The target is a DUF3828 domain-containing protein from Sphingobacteriales.

Target sequence: MNKSFYILFLFITNSVYGQSDQKYWDNWNKNYPEVDIVSILKQEKLYADSIEKNPAIPRYYSRLDNYRFKAVYLGKTRATSQEVITSMKNVYKLFTGNASRLDGMIESEVLFKIGQEETWMPVQPQILEALKKEVKKGNMLTVYCLHFNEHNSKNILYNTFLISEFYK

Starting binder: MSLEERREFREQDPLYGFLDFLIENGAREIAAAAINEALRNPSVDVEELVREKAEERGADPEVAEAVVEIVRDFVEEFEER

This is the structural model for those sequences.
């Protein structure tokens, strides 16, 4: 009884804890497929350039995607501009019907390096706190992002990445 | 932040639960298909449209009903613009 109970308890504890951790990250990985973000940004810029040269094509388009990619944490933080917040709310409203879910979630940006480019990325507040505490400047990590893409009638292209999670 | 702290955060995270529902259950694809058609045909019955798109994708009726509210809210807000 006592010996069997210890063996069963240890097995149950290890299985539950290990499954819980892996299940959390498996769910994030399932829902946020890995992508070549440099290629995506290049193609977005080329498409925007092409439609700006052709007056027959409607100017406005938007996209909301979810994926993950590797980026280098540069350790700098700033407030998200109202212009960027407005663009993110426009996109979120078009695809989900409710821009207010972003309230309080996109107020700060963190600087990352993606390929050779530095990119400011909005970050959810508790994830910002975790980044500052857990990740050193210069370290590479995986970021799980919502990609808010909008091209407006004034030919302004937004590519905004909201960091919802990270794995180092 | 410990994994336990992450789980607690996600319970109160307005972006996590809603997005996970949309992705995990195929609801986003259903909603997108219905929204695209509803914007082209404002007289369409949103509820019937969503159920049709959900049936085409083999989704549970519970998923279809949840998506109806999403699409209805979107169409109503888009028309107000």
């Amino acid at each position: 009884m006592n010996k069997s109970f210890y063996i069963l308890f240890l097995f149950i504890t290890n299985s539950v804890y290990g499954q819980s951790d892996q299940k959390y990250w498996d769910n994030w990985n399932k829902n946020y497929p890995e992508v070549d973000i440099v290629s995506i940004l290049k193609q977005e810029k080329l498409y925007a350039d092409s439609i700006e040269k052709n007056p027959a094509i409607p100017r406005y388009y938007s996209r909301l995607d979810n994926y993950r990619f590797k980026a280098v944490y540069l350790g700098k933080t700033r407030a998200t501009s109202q212009e960027v917040i407005t663009s993110m709310k426009n996109v979120y409203k078009l695809f989900t019907g409710n821009a207010s879910r972003l309230d309080g979630m996109i107020e700060s940006e963190v600087l990352f390096k993606i390929g050779q480019e530095e990119t400011w990325m909005p970050v959810q507040p508790q994830i910002l706190e975790a980044l500052k505490k857990e990740v050193k400047k210069g370290n590479m990590l995986t970021v799980y992002c919502l990609h808010f893409n909008e091209h407006n009638s004034k030919n302004i292209l937004y590519n905004t990445f909201l960091i919802s999670e990270f794995y180092k | 932040m410990s994994l336990e702290e992450r789980r607690e955060f996600r319970e109160q995270d307005p972006l996590y639960g809603f997005l996970d529902f949309l992705i995990e259950n195929g609801a986003r694809e259903i909603a997108a298909a219905a929204i695209n058609e509803a914007l082209r045909n404002p007289s369409v019955d949103v509820e019937e449209l969503v159920r049709e798109k959900a049936e085409e994708r083999g989704a549970d009726p519970e998923v279809a009903e949840a998506v109806v509210e999403i699409v209805r809210d979107f169409v109503e807000e888009f028309e107000e613009r």

Every structure and binding outcome here comes from computation, and none from experiment.

## Trial 1

Under F18->R + D20->Y, predicted binding is impaired, and the starting design remains the incumbent. In binder helix 2, F18 lies against target T96 and R101, while D20 only grazes target N31. The variant cannot be placed reliably. Trading an aromatic ring for a positive charge beside target R101 could be costly, but the two substitutions are not separated.

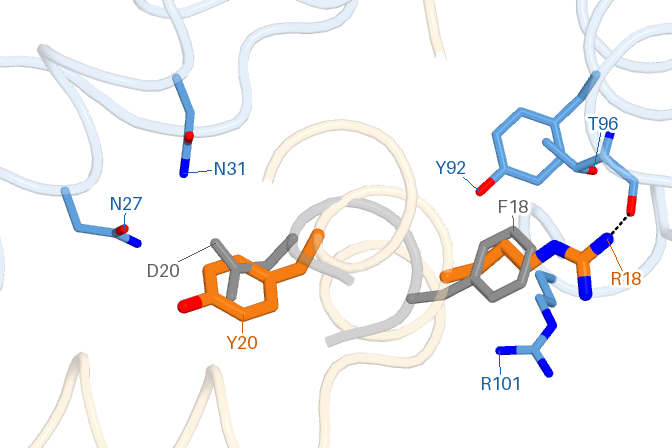
F18->R + D20->Y near target N31, T96 and R101, with old side chains in gray, new ones in orange and target residues in blue. In every panel, a dashed line is a polar contact in that particular model; only those that persist from model to model count as bonds in the text.

## Trial 2

For the binder carrying D20->H + L39->F, predicted association is favored over the incumbent, and both substitutions carry forward. H20 rests against target W28 and Y32 and hydrogen-bonds to the latter. In helix 3, F39 reaches target Y60 and Y61, where leucine had no lasting partner. Binder I35 also picks up target F95. Both new rings meet aromatic surface, so either may contribute.

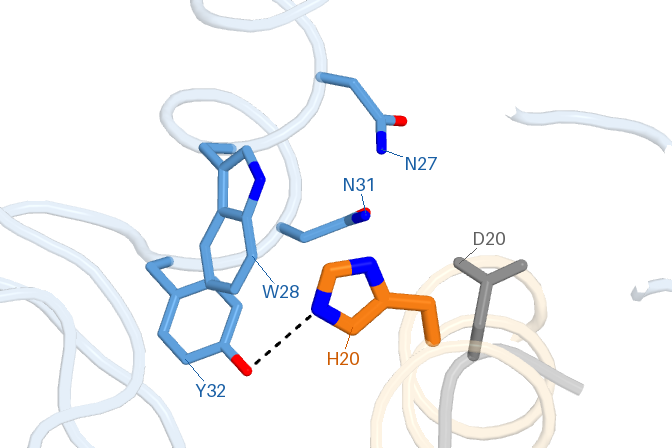
D20->H beside target N27, W28, N31 and Y32.

## Trial 3

Given M1->L + L15->W, the model would expect greatly diminished binding, so the incumbent stays. Binder M1 touches target Q126 and A130, with a backbone hydrogen bond to E134. L15, in helix 2, nestles among target Y92, L102 and M105. No dependable arrangement emerges for the variant. Tryptophan may fit this hydrophobic pocket poorly, though the terminal change could also matter.

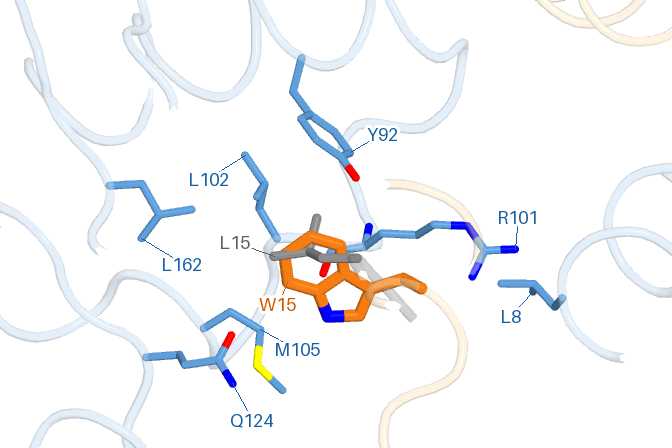
L15->W among target Y92, R101, L102, M105 and Q124.

## Trial 4

With R28->Y + R40->Y, the binder's modelled hold loosens sharply, and the pair is dropped. In binder helix 3, R28 forms a salt bridge with target D65 and hydrogen bonds to N66 and the L64 backbone, while R40 leans on target Y47. The variant's placement is uncertain. Tyrosine has neither arginine's charge nor its multiple hydrogen-bond donors, a plausible handicap at this polar patch.

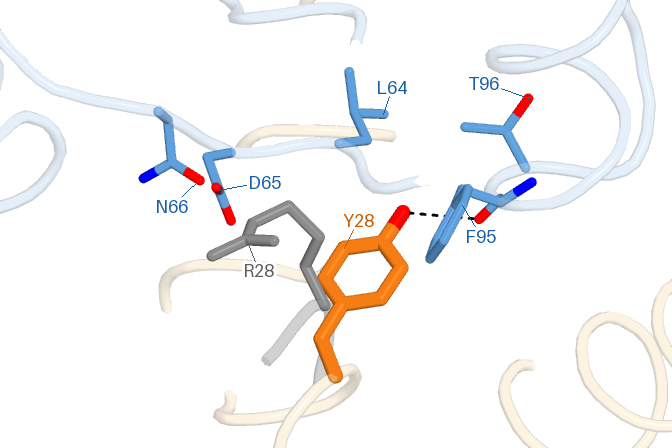
R28->Y beside target L64, D65 and N66.

## Trial 5

Predicted binding under R10->I + I70->M is severely impaired, leaving the incumbent in place. From binder helix 1, R10 lies along target W28, pairs with E165, and hydrogen-bonds to Y24 and the S164 backbone. I70, in helix 5, just brushes target L94 and F95. The variant yields no trustworthy complex. Isoleucine cannot supply those polar bonds, making position 10 the likelier cause.

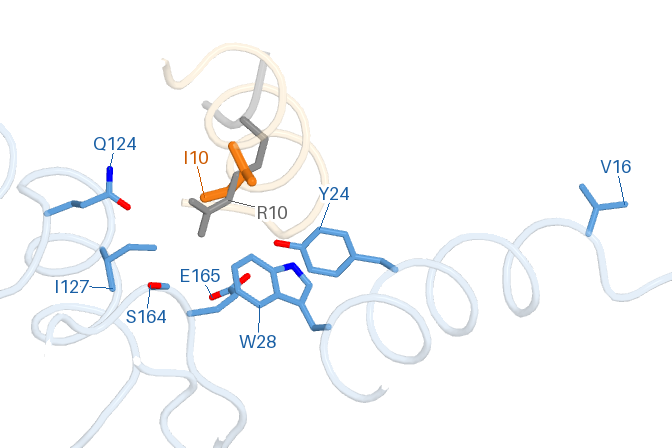
R10->I near target Y24, W28, S164 and E165.

## Trial 6

With E11->A + I23->F, computed association is disfavored relative to the incumbent, which stands. Binder position 11 has no persistent partner before or after. In helix 2, F23 meets the same target residues as isoleucine: N31, Y32 and N66. Binder I70 gains target T96, but binder H20 loses its hydrogen bond to target Y32. The larger ring may disturb that neighboring bond without reaching anything new.

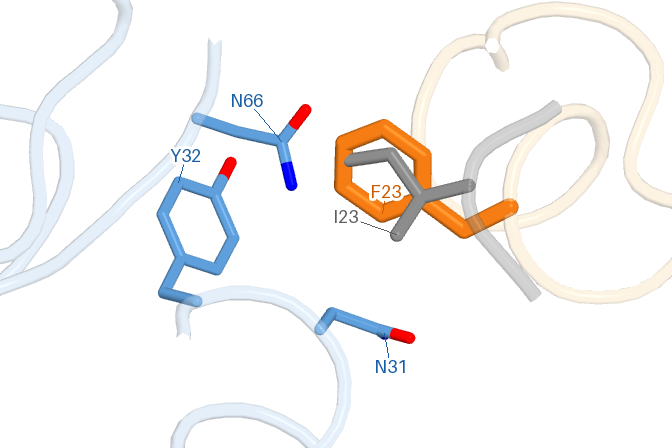
I23->F against target N31, Y32 and N66.

## Trial 7

Given R7->E + D73->N, the model would expect improved binding, and this variant becomes the incumbent. In helix 1, E7 gives up arginine's contact and hydrogen bond with target S20. In helix 5, N73 bonds to the backbone of target K93, where aspartate had no regular partner. An amide can donate a hydrogen bond as a carboxylate cannot, which may explain the gain, although the charge reversal at position 7 could contribute.

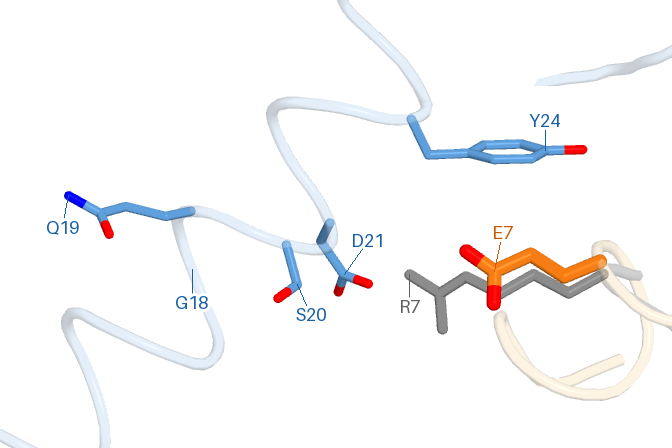
R7->E near target S20, D21 and Y24.

## Trial 8

With F18->Q + L19->A + I23->P, the predicted hold loosens greatly, and none is kept. Along binder helix 2, Q18 touches target R101 instead of T96, A19 loses target L146, and P23 loses target N31 and N66. Binder H20 gains a backbone hydrogen bond with target N66, but binder E24 loses its bond to target N31, and binder R28 its salt bridge to target D65. Proline may distort the helix, compounding the loss of hydrophobic surface.

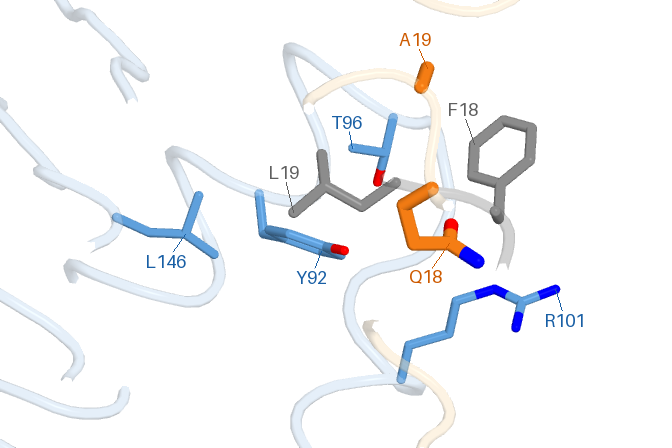
F18->Q + L19->A near target Y92, T96, R101 and L146.

## Trial 9

Under Y16->P + L19->A, modelled binding is heavily impaired, and the incumbent is retained. Binder Y16 rests on target W28, and binder L19 on target L146. The model cannot settle on a position for the variant. Proline removes both an aromatic contact and a backbone hydrogen-bond donor from helix 2, so it is a reasonable suspect. Alanine's share is unknown.

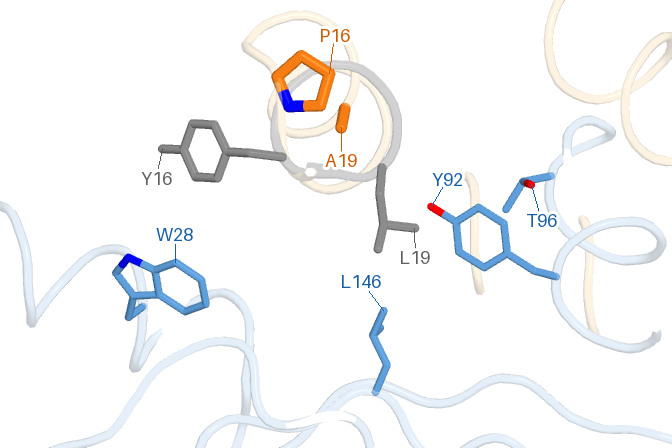
Y16->P + L19->A laid onto the earlier design's pose, near target W28, Y92 and L146.

## Trial 10

For the binder carrying L15->I + E77->Q, predicted association is strongly disfavored, so the incumbent stays. I15 keeps target L102, M105 and Q124 but loses Y92 and R101. In helix 5, Q77 touches target L94 and forfeits glutamate's salt bridge with target K93. Binder R28, I35 and F39 also shed contacts. Both substitutions look conservative, yet one moves a branch point within a pocket and the other removes a charge, and either could hurt.

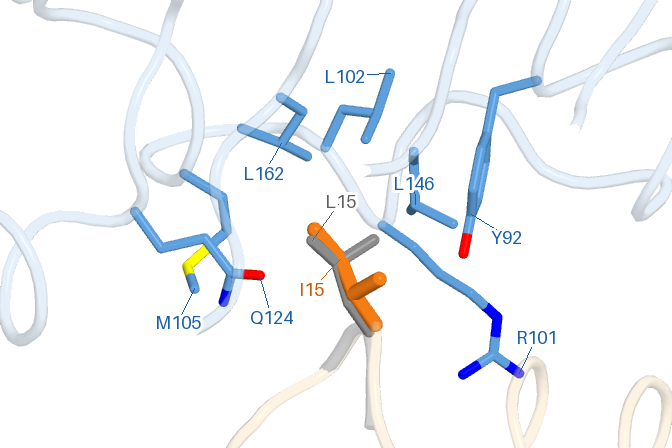
L15->I among target Y92, R101, L102, M105 and Q124.

## Trial 11

Given I70->V + N73->K, the model would expect much diminished binding, and both are discarded. In binder helix 5, V70 meets target T96 instead of F95, while K73 loses the hydrogen bond to the target K93 backbone. Binder R28, I35 and F39 again lose contacts. Replacing a bonded amide with a positive charge near a target lysine is a plausible liability.

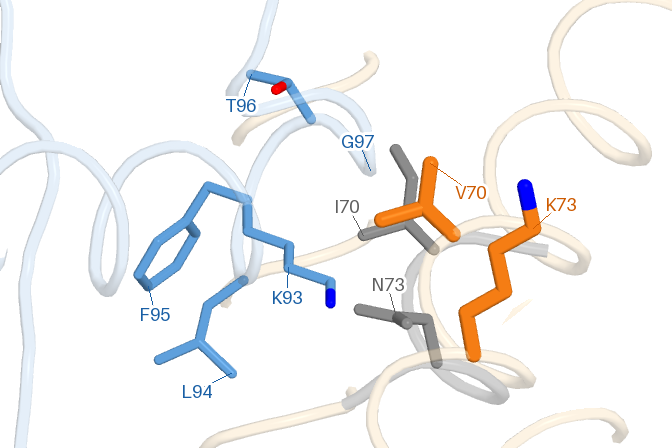
I70->V + N73->K beside target K93, L94, F95 and T96.

## Trial 12

With L3->I + F78->M, the modelled hold tightens, giving a new incumbent. In helix 1, I3 keeps target D21 and Y24 and exchanges S20 for W25. In helix 5, M78 settles against target L94, whereas phenylalanine only skimmed target Y60. Binder E77 also reaches target L94, while binder P14 loses a backbone hydrogen bond with target R101. Better hydrophobic fit at either end of the binder may outweigh that loss.

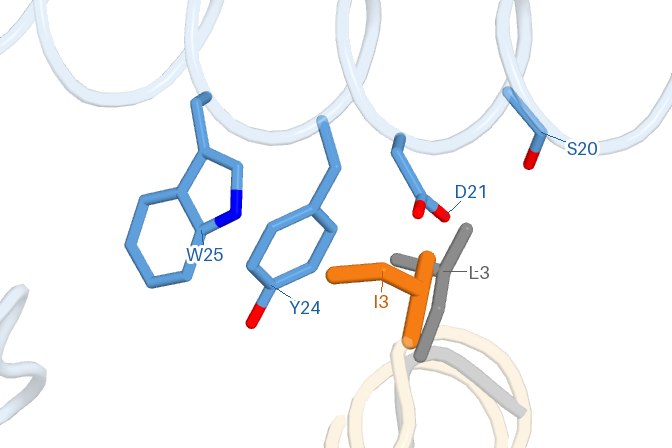
L3->I beside target S20, D21, Y24 and W25.

## Trial 13

Predicted binding under L15->F + E77->D is greatly impaired, and the incumbent stands. F15 reaches target L146 and L162 but leaves M105. The shorter D77 keeps its charge and its contact with target L94, yet loses the salt bridge to K93. Binder M78 gains target Y60, while binder R28, I35 and F39 lose contacts. New neighbors in the pocket do not rescue this pair, and reach may matter as well as charge at position 77.

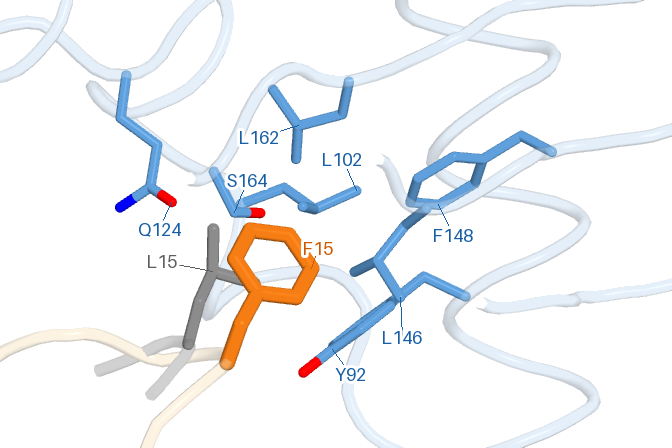
L15->F among target Y92, L102, Q124, L146 and L162.

## Trial 14

For the binder carrying R6->Q + L15->K, computed association falls far below the incumbent's, and the pair is dropped. In binder helix 1, R6 lies along target Y24 and W25 and forms a salt bridge with E165. The variant has no reliable placement. Glutamine removes that charge pairing, while lysine would bring a charge into the hydrophobic pocket at target Y92, L102 and M105. Both are plausible penalties.

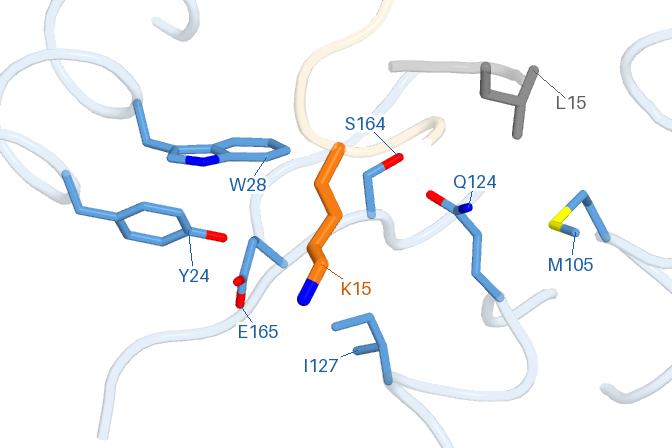
L15->K laid onto the earlier design's pose, with target W28, M105, Q124 and E165.

## Trial 15

Given R6->G + L15->T, the model would expect sharply diminished binding, so the incumbent remains. G6 loses all of arginine's contacts. T15 still touches target L102 and M105 but trades its side-chain contact with Y92 for a backbone hydrogen bond. The binder shifts: its F9 meets target N27, W28 and N31, while its M1 leaves target A130 and E134. Shrinking two anchoring side chains probably lets it slide.

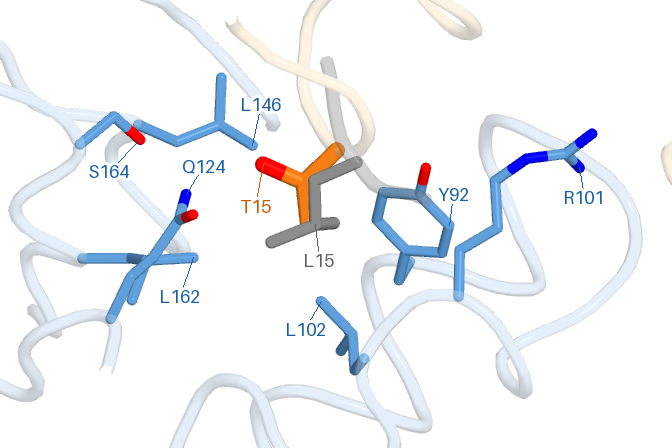
L15->T among target Y92, R101, L102 and Q124.

## Trial 16

With L19->S + N36->K + I70->L, the predicted hold tightens, and all three carry forward. S19 only grazes target Y92 and L146, K36 in helix 3 loses asparagine's faint contacts, and L70 meets target T96 instead of F95. Toward the binder's C-terminus, F74 gains target F95, M78 gains target Y60, and R81 bonds to the target N90 backbone. Helix 5 may be seated better, though the new side chains' own contacts do not explain the gain.

Binder R28, I35 and F39 shed contacts here too, so similar losses need not explain earlier setbacks. Nor does position 19 appear to require a large hydrophobic residue.

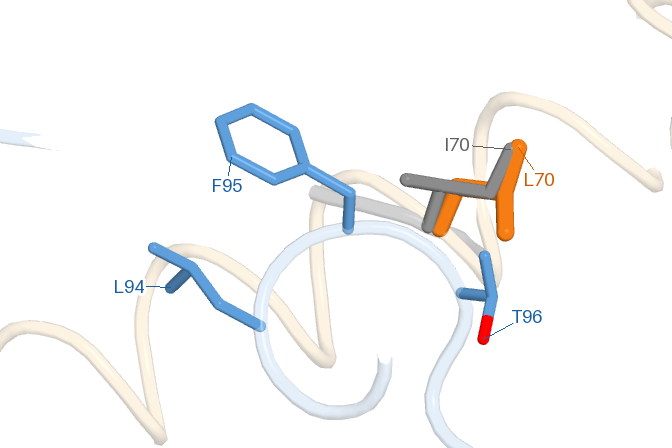
I70->L beside target L94, F95 and T96.

## Trial 17

Under Y16->I + I23->A, modelled binding is badly impaired, and the incumbent is kept. I16 retains target W28 and adds Q124 and S164, while A23 keeps only target N31, losing Y32 and N66. Binder R81 gains target L94. The added contacts apparently cannot offset losing a ring against target W28, losing bulk at position 23, or both.

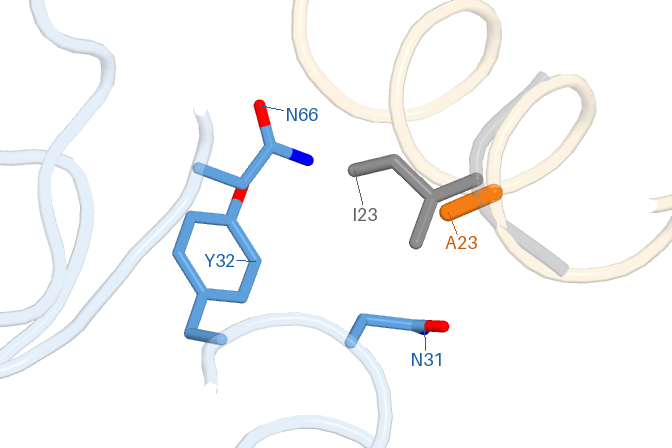
I23->A beside target N31, Y32 and N66.

## Trial 18

For the binder carrying A32->V + E77->V, predicted association is strongly disfavored, and neither is adopted. Binder position 32, in helix 3, stays clear of the target. V77 keeps target L94 but loses the K93 salt bridge, and binder R81 lets go of target N90. That missing bridge is common to the glutamine, aspartate and valine variants, although V32 could also strain the binder's own fold.

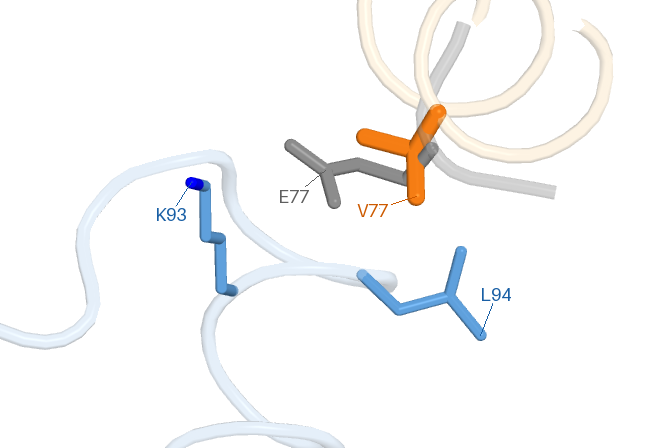
E77->V beside target K93 and L94.

## The final design

The best design overall comes from trial 16, with a confidently modelled interface and far better predicted binding than the start. It carries L3->I + R7->E + L19->S + D20->H + N36->K + L39->F + I70->L + D73->N + F78->M.

Final binder: MSIEEREEFREQDPLYGFSHFLIENGAREIAAAAIKEAFRNPSVDVEELVREKAEERGADPEVAEAVVELVRNFVEEMEER

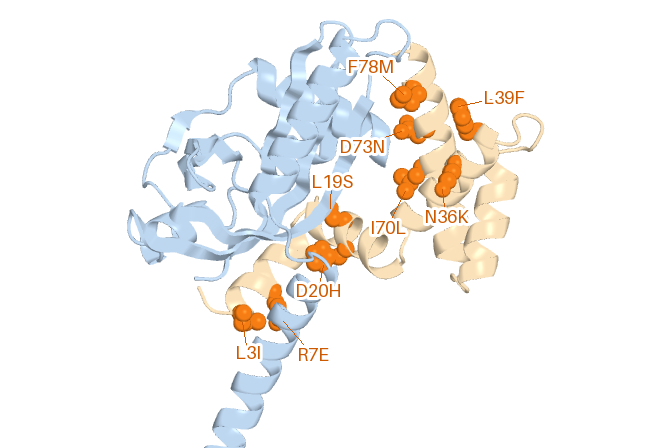
The final complex, with the target in pale blue, the binder in pale orange and side chains that differ from the start as orange spheres.

## What this target wants

No substitution is tested alone, so these preferences are inferences. The predictions favor leucine at binder position 15, in the pocket formed by target Y92, L102 and M105; larger, smaller, beta-branched and charged replacements all appear in much poorer designs. Along the same helix, they favor aromatic Y16 against target W28, F18 against target T96 and R101, H20 bonding to target Y32, and medium-sized I23 against target N31, Y32 and N66.

Around this center, they favor long charged side chains: binder R6 and R10 paired with target E165, binder R28 bonding to target L64 and N66, and binder E77 paired with target K93. Hydrophobic I3 suits target Y24 and W25. In helix 5, L70, F74 and M78 cover target L94 to T96, while the N73 amide bonds to the adjacent target backbone. Binder positions 7, 19 and 36 appear more permissive, and F39 keeps no lasting contact in the final complex.

The predictions argue against proline in helix 2, stripping the charge from the anchoring arginines, shortening or neutralizing binder E77, and adding bulk simply to reach more of the target.